Researcher: What surface of the target does the binder cover?

Modeller: The target is a RING-type domain-containing protein from Brassiceae. The binder, a nanobody, covers a patch of helices and loops where hydrophobic side chains and exposed backbone lie among lysines and arginines. The structures and binding effects here are computed, not measured.

Researcher: Here is the target: MAAKEIDVGSSSFSGGDPCPICLGPILQESYLDTCFHKFCFGCIKQWIKVVSSKVSKPLSSVKCPLCKTDNISIIYNFDGHSFDRHYVDPNVTNGFVLTKEQRYRLQCYYTESGLLADVFDVPRFWKLKKFLQPNRWLESWLRRELQALMQEEDVDIILHHLVGVMDSFCKRTEQRRKQETRSGEVFQEQFKSVVAEAARPFLMARTDRFVDELELFLASGLNMEAYDAVYKKRLDKNNSRENGVANEAREGEESTRTRATPNLFLFEEDSD

And the starting nanobody, numbered sequentially rather than by an antibody scheme: EVQLVESGGGLVQAGGSLRLSCVASGILVSETLMAWYRQPPGNERDWVATIRGDDLLYADSVKGRFTVSRDNAKNTLYLQMNSLEPEDTATYYCWDNRDQIWGQGTLVTVSS

The first trial changes the binder's R to K at position 98, in CDR3. What happens?

Modeller: It ranks far lower. R98 lies against the target's R124, like charge beside like. Lysine keeps that contact and adds a backbone hydrogen bond, but salt bridges from binder E44 to target R136 and binder D55 to target K237 disappear. The local contacts don't explain so large a drop.

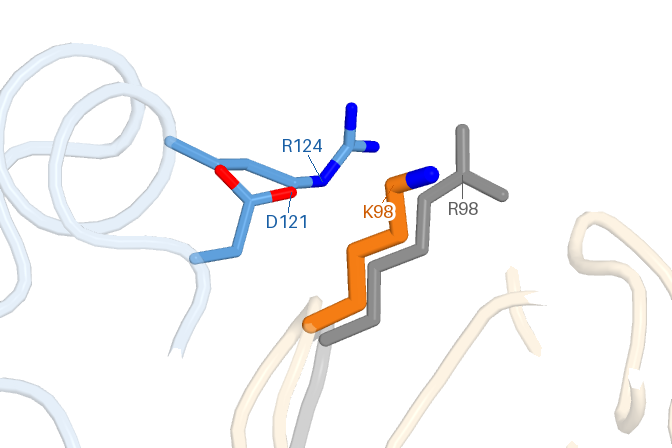
R to K at position 98 near target D121 and R124, with the old side chain gray, the new one orange and target residues blue. Only one of the repeated predictions is pictured each time, with dashes for its possible hydrogen bonds; some don't hold up in repeat predictions, and the text doesn't count them.

Researcher: What about N to W at position 97, also in CDR3?

Modeller: That is predicted to be strongly deleterious. N97 rests on target F120 and hydrogen-bonds to the backbone of A219 and S220. With tryptophan there is no reliable pose, perhaps because the ring is too bulky to fit.

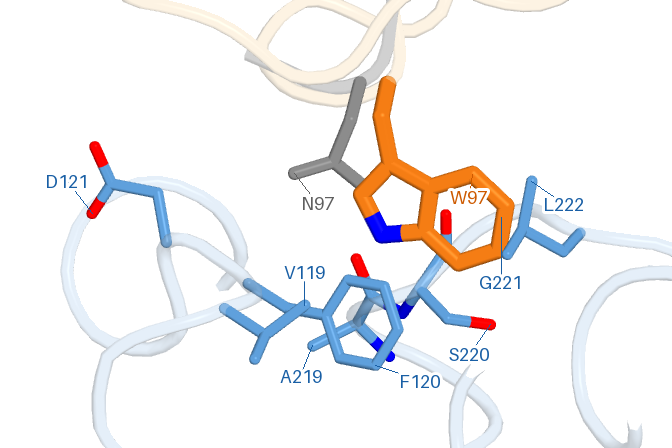
N to W at position 97, overlaid on the earlier pose, near target F120, A219 and S220.

Researcher: And R to W at position 52, in CDR2?

Modeller: It ranks higher and is carried forward. Arginine hydrogen-bonds to the backbone of target D118 and touches V119, but sits near the positive R234. Tryptophan gives up the bond and keeps the V119 contact, so relief from repulsion is a plausible cause.

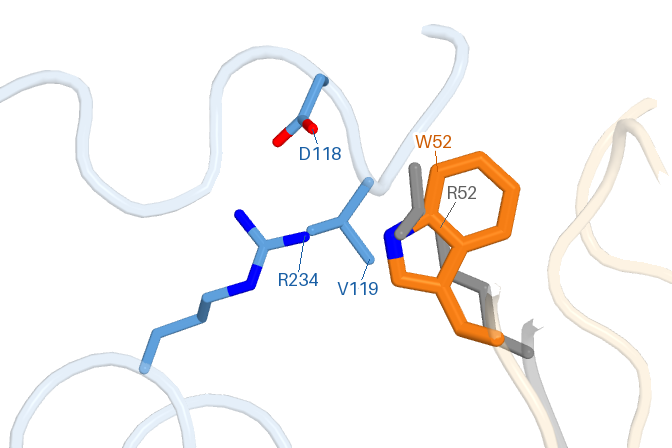
R to W at position 52, with target D118, V119 and R234.

Researcher: Next, L to K at position 57, in CDR2, with R to I at position 98?

Modeller: The pair is predicted to bind far worse, and neither residue can be placed with confidence. L57 lies against target A229, V230 and K233, probably a poor home for a positive charge, but the two changes can't be separated.

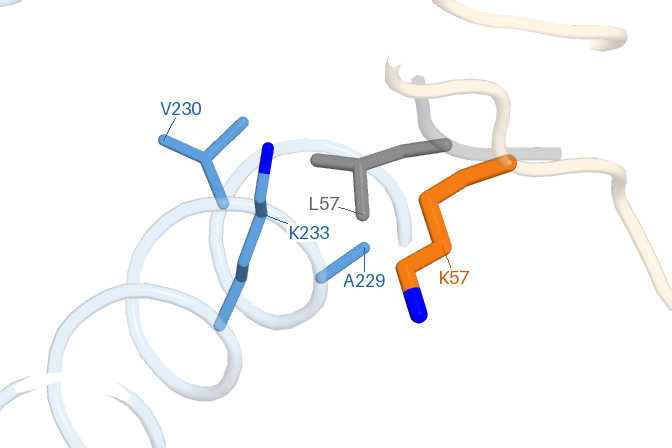
L to K at position 57, with target A229, V230 and K233.

Researcher: D to E at position 55, in CDR2, with R to W at position 98?

Modeller: Together they are predicted to be neutral and aren't kept. Glutamate retains the salt bridge to target K237 and adds one to K233. Tryptophan stays against R124 without the like charge and bonds to it through the backbone. These apparent gains bring no net benefit.

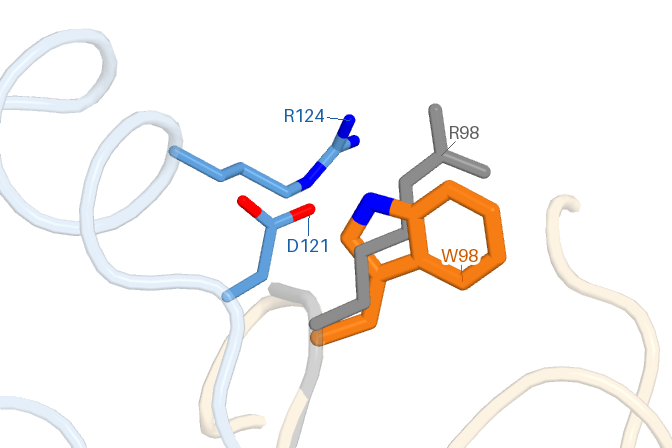
R to W at position 98, with target D121 and R124.

Researcher: How does D to Y at position 99, in CDR3, fare?

Modeller: It is expected to help, and joins the best design so far. Aspartate forms a salt bridge with target R124 and touches L128. Tyrosine lies against both, keeping the backbone hydrogen bond to K130. A broad ring seems worth more here than the charge pair.

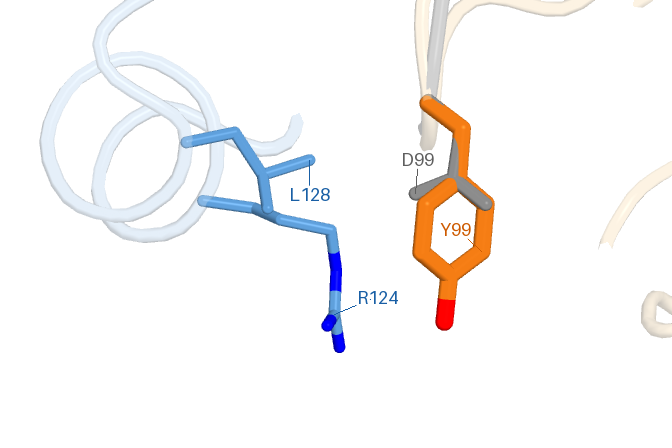
D to Y at position 99, with target R124 and L128.

Researcher: L to M at position 57, with R to A at position 98?

Modeller: This pair is superior by the score, and both are kept. Methionine covers target A229, V230 and K233 as leucine does. Alanine makes little contact, shedding both the repulsion from R124 and a salt bridge that R98 makes with target D121 at this stage. Either change could be responsible.

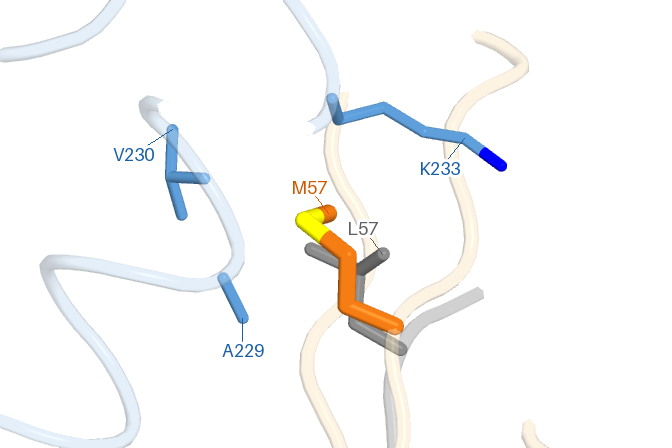
L to M at position 57, with target A229, V230 and K233.

Researcher: W to L at position 52, with N to V at position 97?

Modeller: That ranks much lower. W52 now touches target D118 and V119, whereas leucine reaches only V119. Valine sits against F120 and S220 but cannot make asparagine's hydrogen bonds to the backbone of D121, A219 and S220. Neighbouring contacts shift too, and this trial alone can't assign the cost.

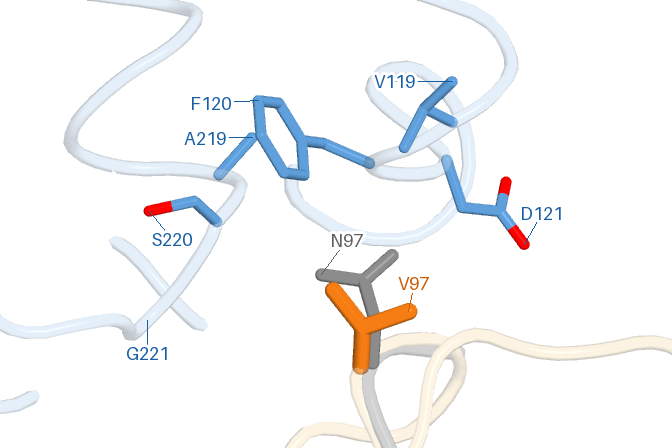
N to V at position 97, with target F120, D121, A219 and S220.

Researcher: Y to L at position 99?

Modeller: It is predicted to bind worse. The backbone bond to target K130 survives, but the packing against R124 and L128 goes. Being hydrophobic is apparently not enough without the ring's reach.

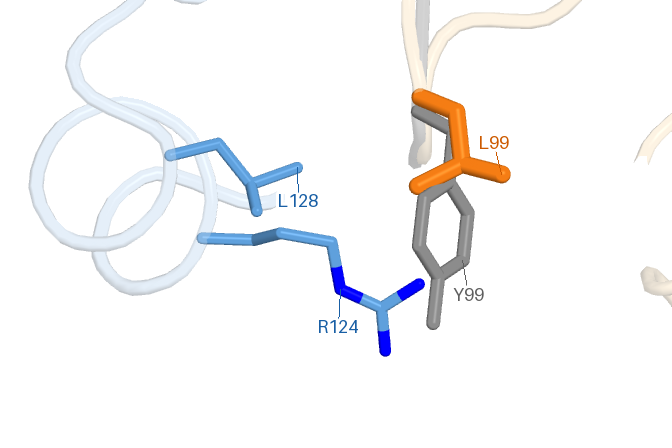
Y to L at position 99, with target R124 and L128.

Researcher: And that same change with D to Y at position 55?

Modeller: The combination is far inferior by the score. Leucine again misses target R124 and L128. Tyrosine at 55 still touches K233 but forfeits aspartate's salt bridges, now to R234 and K237, and binder E44 loses target R136. The drop exceeds that for leucine alone, suggesting the acid at 55 matters.

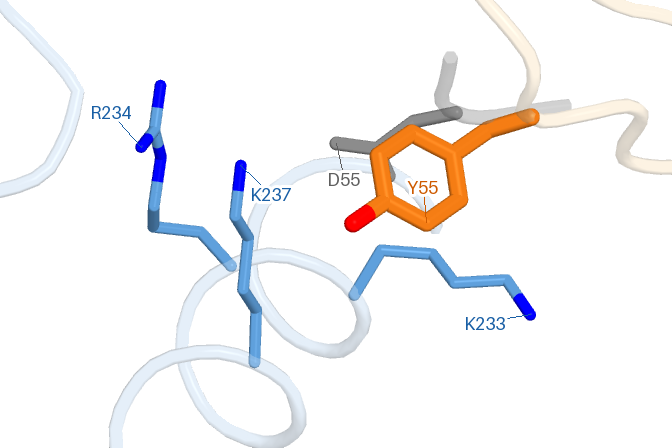
D to Y at position 55, with target K233, R234 and K237.

Researcher: L to V at position 33, in CDR1, with A to W at position 98?

Modeller: They are expected to hurt. Valine keeps leucine's contact with target F120 and adds V119. Tryptophan, unlike alanine, presses against D121 and R124 and hydrogen-bonds to D121. The added contacts leave the decline unexplained.

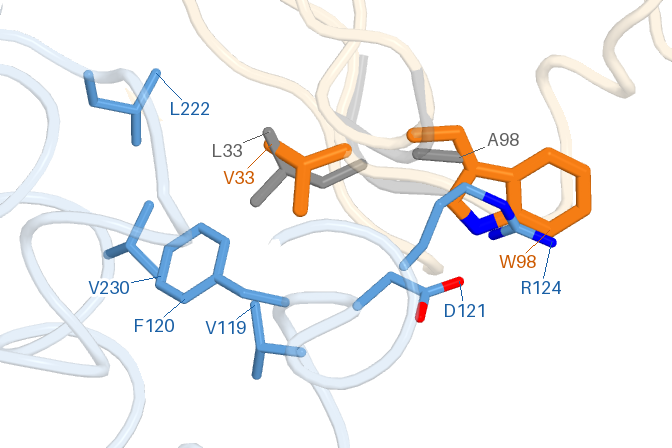
L to V at position 33 and A to W at position 98, with target V119, F120, D121 and R124.

Researcher: T to L at position 50, in CDR2?

Modeller: It ranks about level, so threonine stays. Leucine settles against target V230, which threonine only grazes. Binder D60 also gains a backbone hydrogen bond to target E225, but brings like charges together, which may offset the gains.

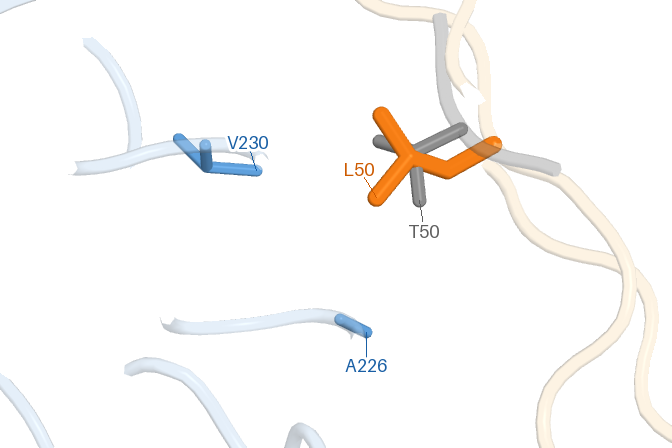
T to L at position 50, with target A226 and V230.

Researcher: What does N to V at position 97 do by itself?

Modeller: It is predicted to be highly deleterious. Valine touches target F120 and S220, but the hydrogen bonds to D121, A219 and S220 vanish, probably leaving backbone groups without partners. This could account for the earlier paired result, so leucine's effect at 52 remains unknown.

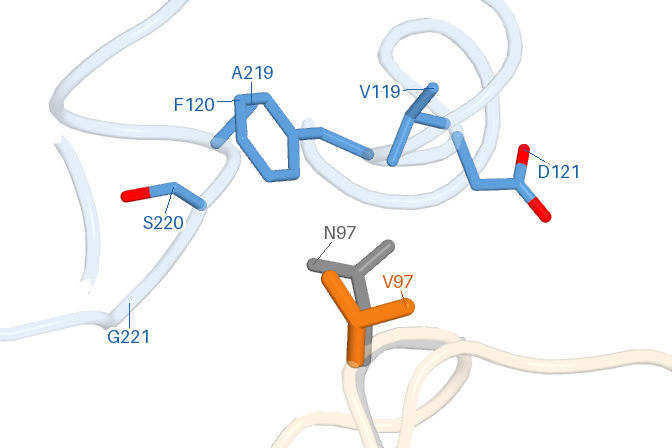
N to V at position 97, with target F120, D121, A219 and S220.

Researcher: L to H at position 33, with Y to P at position 99?

Modeller: That design is predicted to bind much worse. Histidine leaves target F120 and only brushes V119. Proline keeps the backbone bond to K130 but abandons R124 and L128. Binder N97 also loses F120, and binder E44 its salt bridge, so the damage may have several sources.

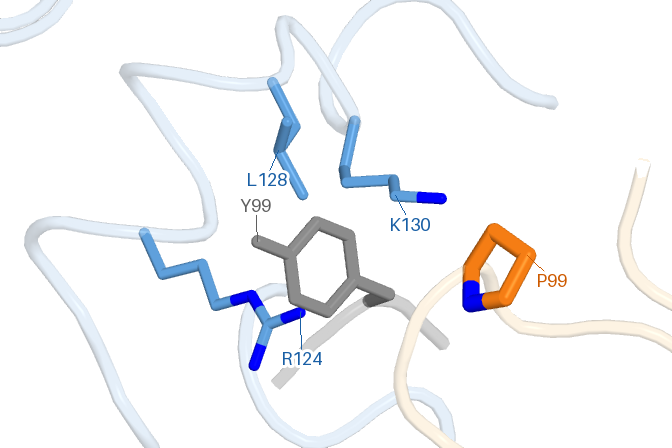
Y to P at position 99, with target R124, L128 and K130.

Researcher: Q to V at position 100, in CDR3?

Modeller: It ranks far lower. Glutamine hydrogen-bonds to the backbone of target A219, while valine merely skims K130. The site seems to need a polar side chain with some length.

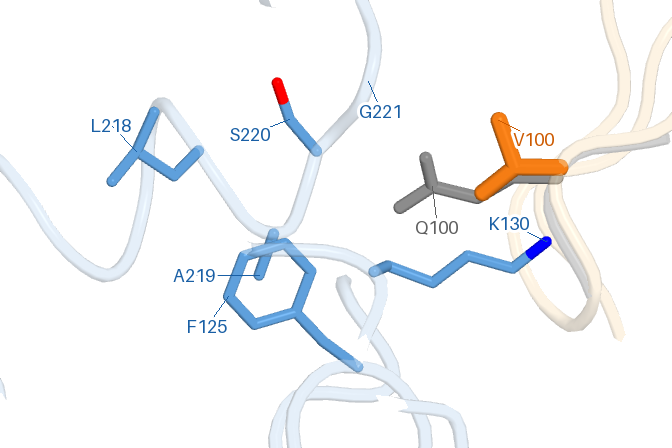
Q to V at position 100, with target K130 and A219.

Researcher: And N to T at position 97?

Modeller: It is inferior by the score, though less so than valine. Threonine keeps target F120 and the hydrogen bond to S220, but loses those to D121 and A219. Binder L33 also slips off F120, and binder W95 off L222. Retaining some hydrogen bonding plausibly softens the loss.

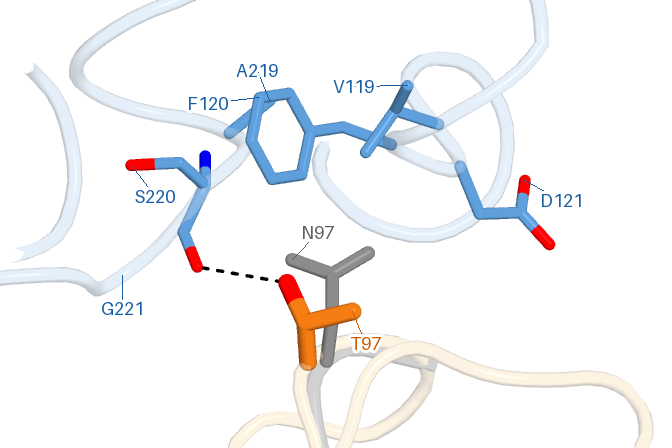
N to T at position 97, with target F120, D121, A219 and S220.

Researcher: Which design is best overall?

Modeller: The one carrying W52, M57, A98 and Y99. It ranks far higher than the start, with a confidently predicted interface. Its sequence is: EVQLVESGGGLVQAGGSLRLSCVASGILVSETLMAWYRQPPGNERDWVATIWGDDLMYADSVKGRFTVSRDNAKNTLYLQMNSLEPEDTATYYCWDNAYQIWGQGTLVTVSS

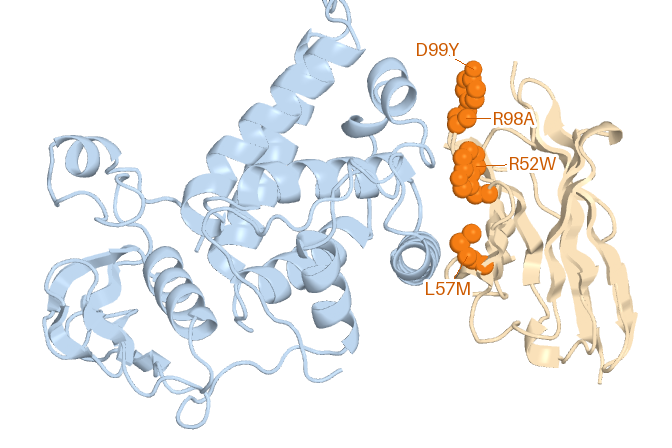
The final complex, with the target pale blue, the binder pale orange and side chains that differ from the start as orange spheres.

Researcher: So what does this target want from a binder?

Modeller: The predictions favor amides that bond to its backbone: binder N97 to D121, A219 and S220, and binder Q100 to A219. They favor aromatic rings at 52, against target D118 and V119, and at 99, against R124 and L128. Position 55 suits an acid facing K233, R234 and K237, and 57 a hydrophobic chain over A229 and V230. Alanine suffices at 98, though it is only tested alongside methionine at 57.

Binder L33 covers target F120, while Y37, E44, W47 and W95 provide further contacts whose importance is untested. The predictions argue against replacing either amide with a hydrophobic residue, removing the ring at 99, or putting lysine at 98. Extra contacts alone don't guarantee a higher rank.